The starting design is a 79-residue helical minibinder that rests mainly with its second and third helices against its target, a solute-binding protein family 3/N-terminal domain-containing protein from Cytophagales. All structures and outcomes described here are computed predictions, not experimental measurements.

Target sequence: MAHKIRLLLFLLLPLWGLSSCDKIPKDPEDSLEKVSGGTLDVGYSENPPWVVKGAQEPTGLEPEMIKAFAKTIKAKVQWHPGTEQQLLEALEKKELHLVVAGLTDDSPWKSKISFTRPYLTLEKKKHVFGVIMGENALVLELEKFLHKKEEELKKERP

Starting binder sequence: GLSPPEQKREARRIRRRFRRRALAAGLPESADFVVGFTFYEGQIAIDMGASDEELAARVALAERILNMWIEQHRRRTGQ

Predicted starting complex, target first:
Amino acid sequence: MAHKIRLLLFLLLPLWGLSSCDKIPKDPEDSLEKVSGGTLDVGYSENPPWVVKGAQEPTGLEPEMIKAFAKTIKAKVQWHPGTEQQLLEALEKKELHLVVAGLTDDSPWKSKISFTRPYLTLEKKKHVFGVIMGENALVLELEKFLHKKEEELKKERP
Amino acid sequence: GLSPPEQKREARRIRRRFRRRALAAGLPESADFVVGFTFYEGQIAIDMGASDEELAARVALAERILNMWIEQHRRRTGQ
């Protein structure tokens, strides 16, 4: 009697292990790990003063912020020009890691890509960056960077 | 040339001048964050050994961004 019960319990243990992994959200592309020390692919669309086209790479507020972020994770930035729609489609297809285009949080793309929390509210518009959906570590690292810089800039006020 | 600590002090002085220009033009105080972020990137570049030419280019870019923002604000407000 006791041996048969112990055998049944032993046979049930493998089934328990099979169900333990199915609901844990993960970064399916491992984007932060791959771009750290590697290449960060960033789409851009001209939208002064947020993004300004340059001869070789974009300039403006948002490209400068992304370049600063990339340095903290030792990534090289590769820039990809396009229209806002082309870039957001490329982001949805996971062909880009980030998009800078002067985006605001009222964009209709919310269901298809991730947005950072607003890094700036200006004249009631909340400015965000576009990020690959489901790549939570990358979004959080960028948001941590932006938060740290905001705190440091407050301490340097005249 | 200037040492890195001297370059950082000069960058902070220029940032304060740009902040005053933004506020005088009627931009909200949150504009200081945007201006400050551009100059903070310059401070990282100083630590990484950026040339005098690179640092001058960053100041010129920051000024162009500020001028465009002021102009856009004036058009929006009719000033």
């Amino acid at each position: 009697m006791a041996h048969k019960i112990r055998l049944l319990l032993f046979l049930l243990l493998p089934l328990w292990g099979l169900s333990s992994c199915d609901k844990i959200p993960k970064d399916p592309e491992d984007s932060l790990e791959k771009v750290s020390g590697g290449t960060l692919d960033v789409g851009y669309s001209e939208n002064p003063p947020w993004v300004v086209k340059g001869a070789q790479e974009p300039t403006g507020l948002e490209p400068e912020m992304i370049k600063a972020f990339a340095k903290t994770i030792k990534a090289k930035v590769q820039w990809h020009p396009g229209t806002e729609q082309q870039l957001l489609e490329a982001l949805e297809k996971k062909e880009l890691h980030l998009v800078v285009a002067g985006l605001t949080d009222d964009s209709p793309w919310k269901s298809k890509i991730s947005f950072t929390r607003p890094y700036l509210t200006l004249e009631k518009k909340k400015h965000v960056f576009g990020v690959i959906m489901g790549e939570n570590a990358l979004v959080l690292e960028l948001e941590k960077f932006l938060h740290k810089k905001e705190e440091e800039l407050k301490k340097e006020r005249p | 040339g200037l040492s890195p600590p001297e370059q950082k002090r000069e960058a902070r002085r220029i940032r304060r001048r740009f902040r005053r220009r933004a506020l005088a033009a009627g931009l909200p105080e949150s504009a200081d964050f945007v201006v400050g972020f551009t100059f903070y990137e310059g401070q990282i570049a100083i630590d990484m050994g950026a040339s005098d030419e690179e640092l001058a280019a960053r100041v010129a870019l920051a000024e162009r961004i500020l001028n465009m923002w002021i102009e856009q604000h004036r058009r929006r407000t009719g000033q």

On binder helix 2, F33, V34 and F37 cover a largely nonpolar target surface that includes L61, M65, F145 and L153. Helix 3 runs along the target's T59, G60 and E64 and reaches its loop residues P49, L122 and E123. Helix 1 touches the target's C-terminal P158.

The starting design is the first baseline. Each candidate is made from the current baseline, compared with it, and replaces it only if it ranks higher.

The first candidate carries R12->H and Y40->H. On helix 1, R12 only grazes target E156, while Y40 on helix 2 hydrogen-bonds to target K149 and E152 and leans on L153. Computed binding is essentially unchanged, and neither substitution is kept. H12 remains marginal, and H40 retains the tyrosine's partners while adding a hydrogen bond to target E156. The smaller polar ring appears able to do a similar job.

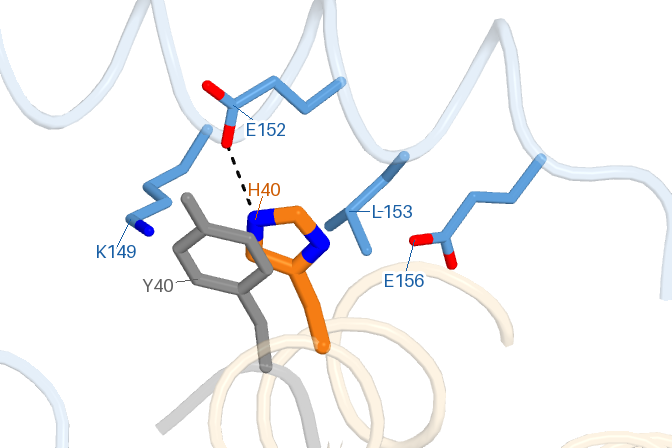
Y40->H beside target K149, E152, L153 and E156, with the old side chain in gray, the new one in orange and target residues in blue. These views use one predicted model apiece and draw its polar contacts as dashes; the description keeps to bonds found in a majority of the models.

The second candidate combines E41->K, L61->D and I65->R. Binder E41 forms a salt bridge with target K71 and lies near E64; on helix 3, binder L61 rests on target T59 and E64, and I65 covers G60. The modelled interaction gets weaker. No reliable pose emerges, so new contacts cannot be assigned. The cost of burying charges where two nonpolar side chains sat is one plausible cause.

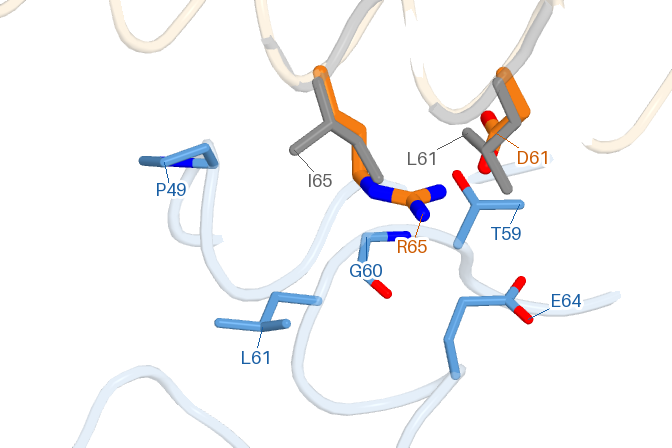
I65->R and L61->D, with the variant laid onto the baseline pose, near target P49, T59, G60, L61 and E64.

Next come V34->Y, L61->K and I65->N, which alter the same helix 3 pair along with a valine that contacts target L61. Predicted affinity decreases, and the starting design remains the baseline. The binder's placement is again uncertain. Both this candidate and the previous one make binder positions 61 and 65 polar, suggesting a need for nonpolar cover there, although the bulky tyrosine could also contribute.

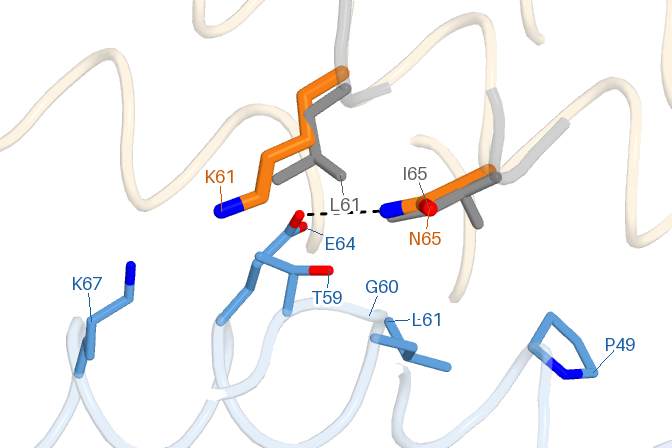
L61->K and I65->N with target P49, T59, G60, L61, E64 and K67.

The fourth candidate pairs Y40->H with W69->F. Y40 sits against target K149, E152 and L153, and W69 on helix 3 lies against target P49 and L122. Computed binding goes up sharply, and both substitutions enter the baseline. H40 again reaches target E156, while F69 adds target W50 and L61 to the tryptophan's contacts. Elsewhere, binder I65 meets target L61, binder M68 meets V52, and binder E41 pairs with K149, though binder R58 loses its salt bridge to E64. The smaller ring may let helix 3 settle more snugly. The first candidate's neutral result points toward position 69, but neither substitution is tested alone.

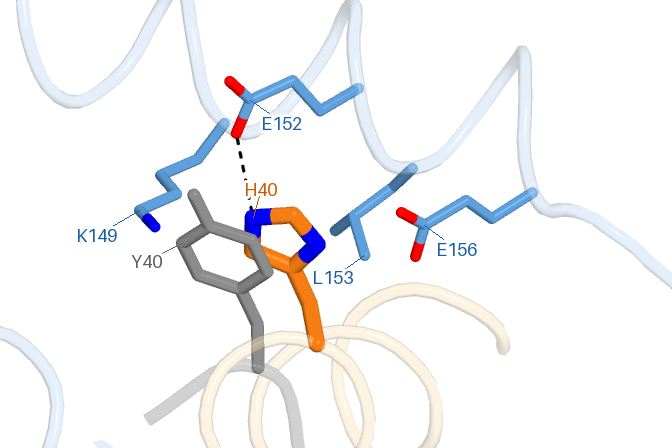
Y40->H among target K149, E152, L153 and E156.

D32->N, F37->Y and M68->L are then tried together. In the baseline, D32 touches target R157, F37 lies against target E64, M65, F145 and K149, and M68 contacts target P49 and V52. This set is predicted to weaken binding greatly and is dropped. N32 scarcely reaches R157, Y37 exchanges E64 and F145 for L153, and L68 loses V52. A hydroxyl may be unwelcome on the mostly nonpolar surface under position 37, but all three sites give up something.

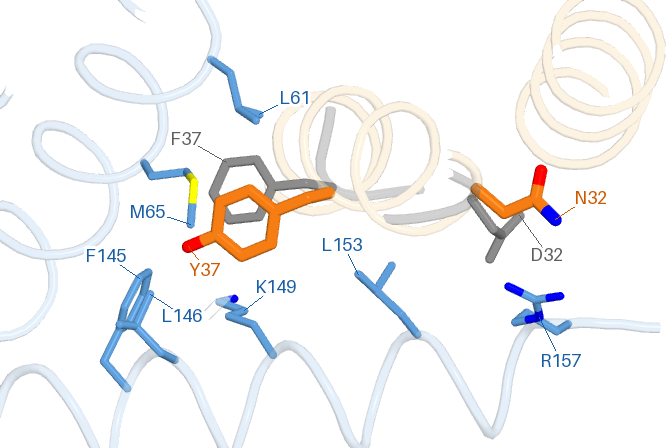
F37->Y and D32->N with target L61, M65, F145, L146, K149, L153 and R157.

The sixth candidate contains R15->E and F69->Q. R15 on helix 1 hydrogen-bonds to the backbone of target E156, and F69 nestles among target P49, W50, L61 and L122. Computed binding goes down, so the baseline stands. The binder shifts, leaving E15 against target P158 and Q69 with only L122, and binder F33 moves off target Y119 and L120. A flexible amide probably fills the hydrophobic site less well than a ring, though the charge reversal may share responsibility.

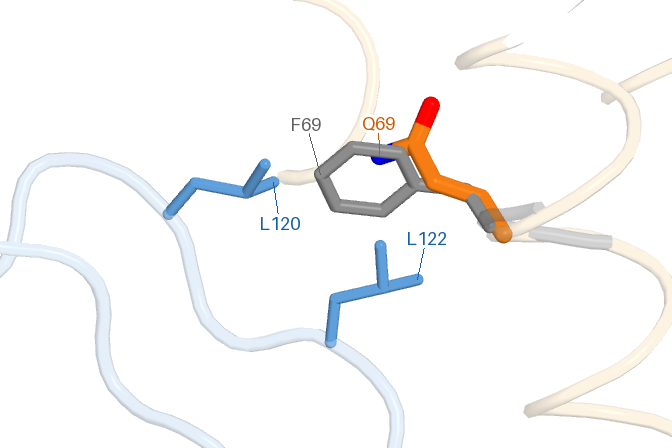
F69->Q near target L120 and L122, with the old binder laid onto the new pose.

The single substitution H40->R replaces the histidine that hydrogen-bonds to target K149, E152 and E156 and rests on L153. It is expected to hurt and is not retained. R40 forms salt bridges with both glutamates, but it also brings positive charge close to K149 and leaves L153. Repulsion and poorer packing seem to outweigh the new ion pairs on this patch of mixed charge.

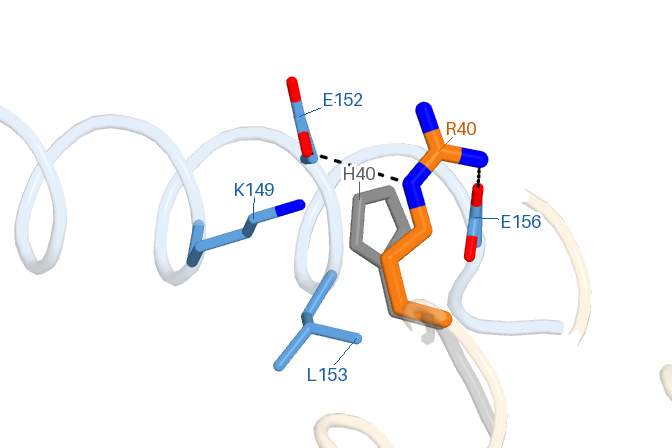
H40->R with target K149, E152, L153 and E156.

The eighth candidate introduces M48->E, I65->L and R76->M. M48 on helix 2 has no consistent partner, I65 covers target G60 and L61, and R76 forms a salt bridge with target E123. Predicted affinity increases, and all three are carried forward. E48 now pairs with target K71, L65 covers the same residues as the isoleucine, and M76 stays against E123 without the charge pairing. Binder R58 also ceases to lie close to K71. Better electrostatics around that lysine offer a reasonable explanation, but the individual contributions are unresolved.

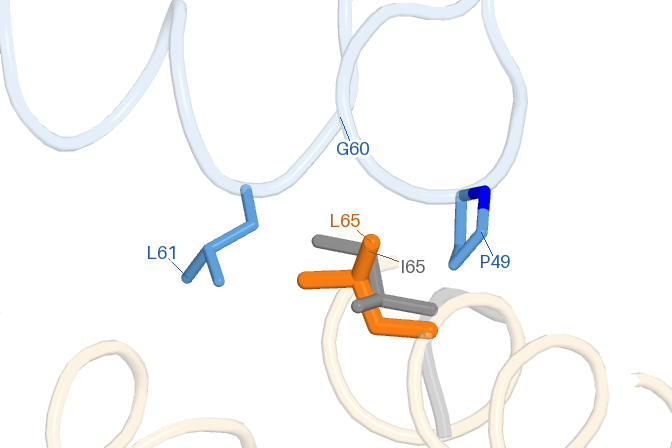
I65->L beside target P49, G60 and L61.

S30->V changes a helix 2 serine that hydrogen-bonds to the backbone of target T121. The modelled interaction gets stronger, and V30 joins the baseline. The valine lies against target L122, which now also contacts binder E29 instead of P28, and binder V34 regains target L61. Some contacts elsewhere lapse, including that of binder R16 with target P158. A compact nonpolar group next to the leucine is apparently worth more than the serine's hydrogen bond.

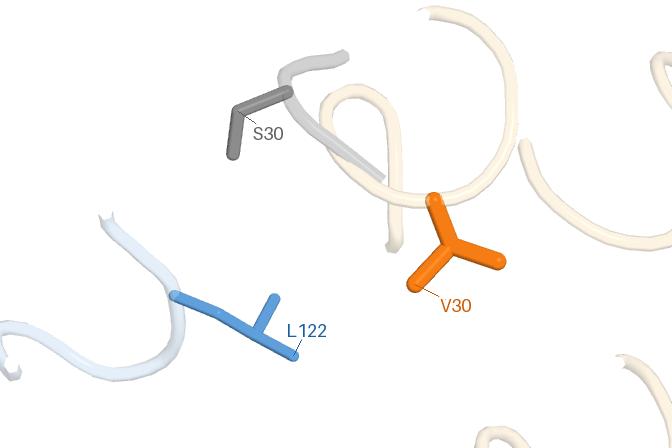
S30->V at target L122, with the old binder laid onto the new pose.

In the tenth candidate, R15->K replaces an arginine that now forms a salt bridge with target E156. Predicted affinity holds about level, and R15 stays. The lysine keeps the positive charge but only brushes E156, which suggests that this peripheral ion pair contributes little.

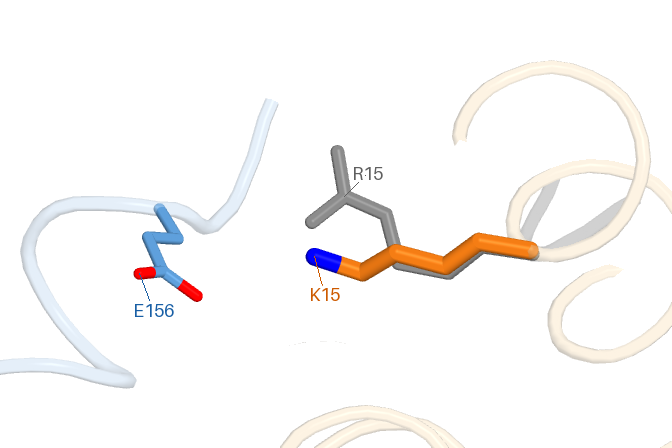
R15->K next to target E156.

I44->E places an acid on helix 2, where the isoleucine makes only glancing contact with target K71 and K149. There is no appreciable change in computed binding, and the substitution is not adopted. E44 gains a salt bridge to K149 but also approaches target E152, so attraction and repulsion may roughly cancel.

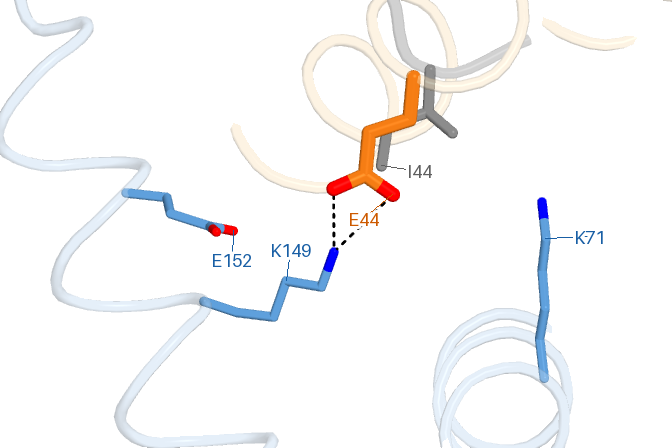
I44->E with target K71, K149 and E152.

The twelfth candidate combines R15->P, R19->L and E29->R. R15 pairs with target E156, R19 rests on target P158 near the like charge of R157, and E29 contacts target L122. The modelled interaction gets much weaker, and the set is discarded. P15 has no lasting contact, L19 keeps P158, and R29 moves to target L120. These modest changes hardly explain so large an effect. Proline lacks the backbone NH that a helix uses for hydrogen bonding and may disturb helix 1, but its role is not isolated.

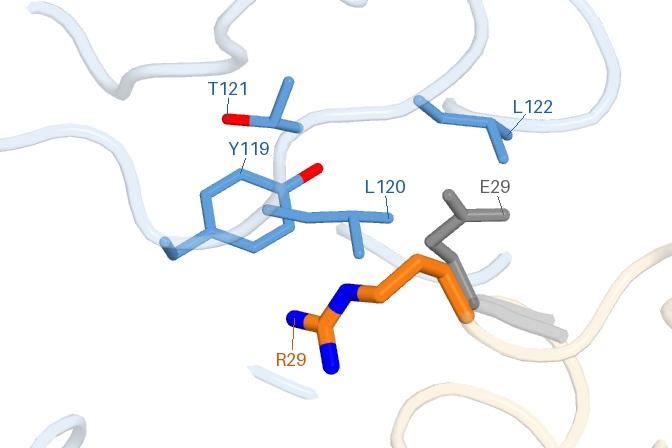
E29->R alongside target Y119, L120, T121 and L122.

H40->K, E41->F and F69->A follow. H40 hydrogen-bonds to target K149, E152 and E156, E41 pairs with K149, and F69 occupies the site formed by target P49, W50, L61 and L122. Predicted affinity decreases steeply, leaving the baseline in place. K40 only skims the glutamates, and A69 retains L122 alone. F41 finds target E64, M65 and A68, but this new packing presumably cannot make up for an emptied hydrophobic site and the lost polar bonds.

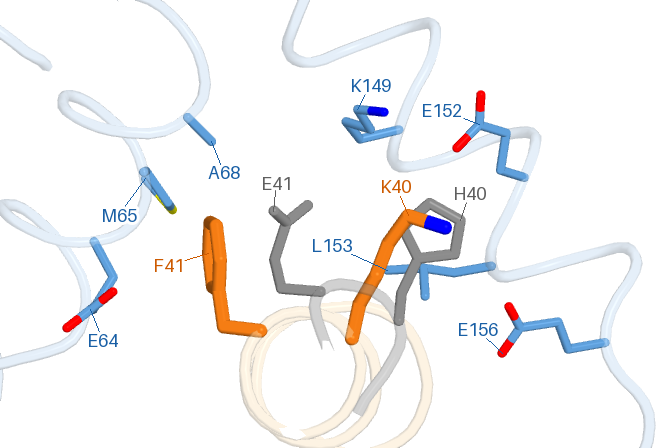
H40->K and E41->F with target E64, M65, A68, K149, E152, L153 and E156.

The fourteenth candidate carries H40->L, L65->T and Q72->E. H40 has the hydrogen bonds just described, L65 covers target G60 and L61, and Q72 on helix 3 lies at the fringe of target P48, P49 and W50. Computed binding stays about the same, and none of the three is kept. L40 lies against target E152, L153 and E156, T65 makes only light contact, and E72 settles on P49. Packing may stand in for hydrogen bonds at position 40, or gains and losses at different sites may offset each other.

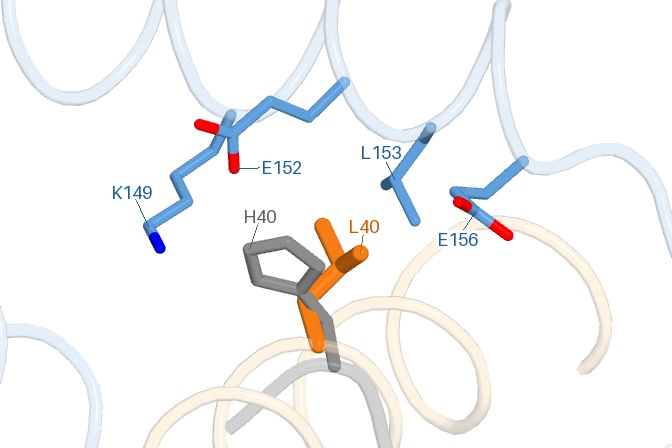
H40->L beside target K149, E152, L153 and E156.

Another candidate brings together R19->L, F37->V and E48->N. R19 contacts target P158, F37 lies across target E64, M65 and K149, and E48 pairs with target K71. The combination is expected to hurt considerably and is set aside. L19 and N48 have no stable partners, V37 hardly reaches the target, and binder R58 is again near the like charge of K71. Loss of both the aromatic packing and the salt bridge probably contributes, in unknown proportions.

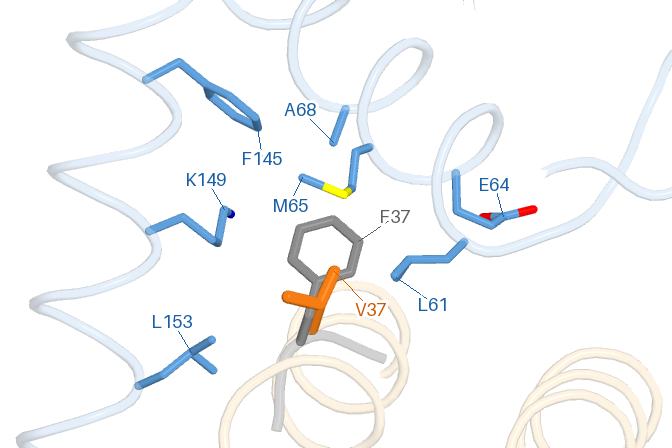
F37->V facing target L61, E64, M65, A68, F145, K149 and L153.

The sixteenth candidate has R15->H and V30->W, replacing the partners of target E156 and L122, respectively. Computed binding goes down by a wide margin, so neither is retained. H15 moves to target P158. W30 still touches L122, but binder E29 loses that contact and binder L65 separates from target L61. Because R15->K gives up the same salt bridge with little effect, the bulk of tryptophan is the likelier cause, although the histidine cannot be excluded.

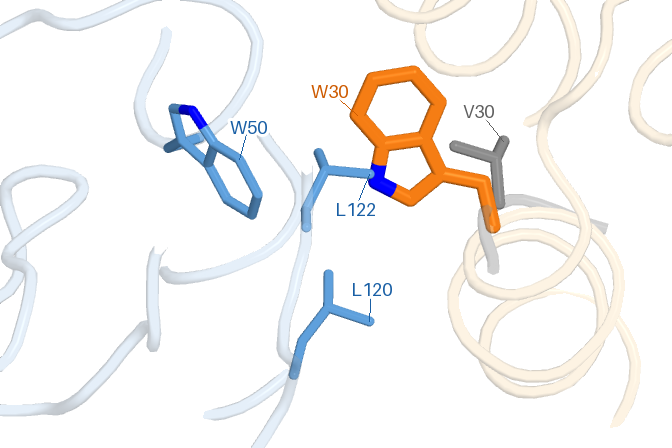
V30->W with target W50, L120 and L122.

Q72->M alters the glutamine that lightly touches target P48, P49 and W50. The modelled interaction is about as strong as before, and Q72 remains. M72 rests on P49, and binder F37 picks up target A68. The added nonpolar contact may be too peripheral to matter.

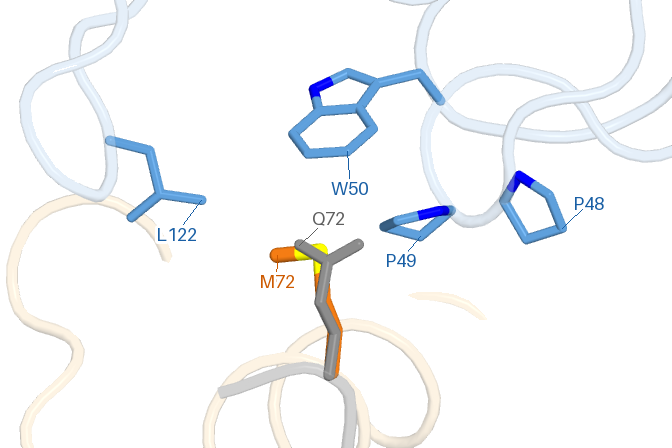
Q72->M near target P48, P49, W50 and L122.

The best design overall is the ninth candidate, which carries S30->V, Y40->H, M48->E, I65->L, W69->F and R76->M. Its modelled interface is well defined, and its predicted binding is far stronger than that of the starting design.

Final binder sequence: GLSPPEQKREARRIRRRFRRRALAAGLPEVADFVVGFTFHEGQIAIDEGASDEELAARVALAERLLNMFIEQHRRMTGQ

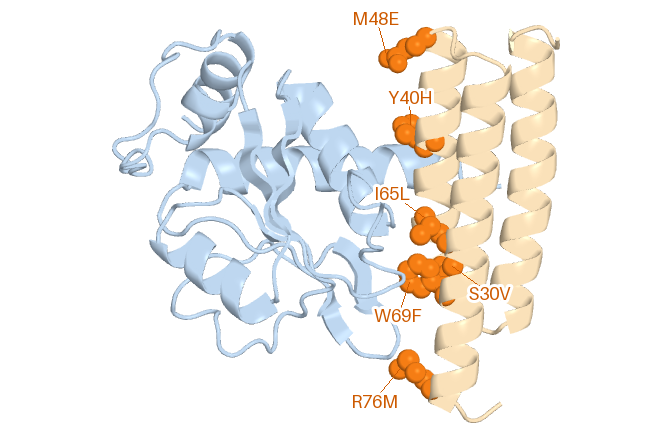
The whole final complex, with the target in pale blue, the binder in pale orange and the side chains that differ from the start as orange spheres.

Against this target, the predictions favor a nonpolar core with carefully sized side chains. Phenylalanine suits binder position 69, among target P49, W50, L61 and L122, and position 37, over target E64, M65 and K149. A small hydrophobic residue at position 30 suits target L122. Binder F33, V34, L61, L65 and M68 complete this surface, although none is varied alone.

Around the core, the predictions favor side chains that fit all the neighboring charges. At binder position 40, histidine engages target K149, E152 and E156 together, leucine is tolerated in one combination, and arginine is disfavored. The best design also places an acid at position 48 opposite target K71, whereas binder R15->K, I44->E and Q72->M make little difference. The changes to avoid, with the caution that each is seen only alongside others, are small or polar residues at binder position 69, valine or tyrosine at 37, a bulky ring at 30, polar residues at both 61 and 65, and proline within helix 1.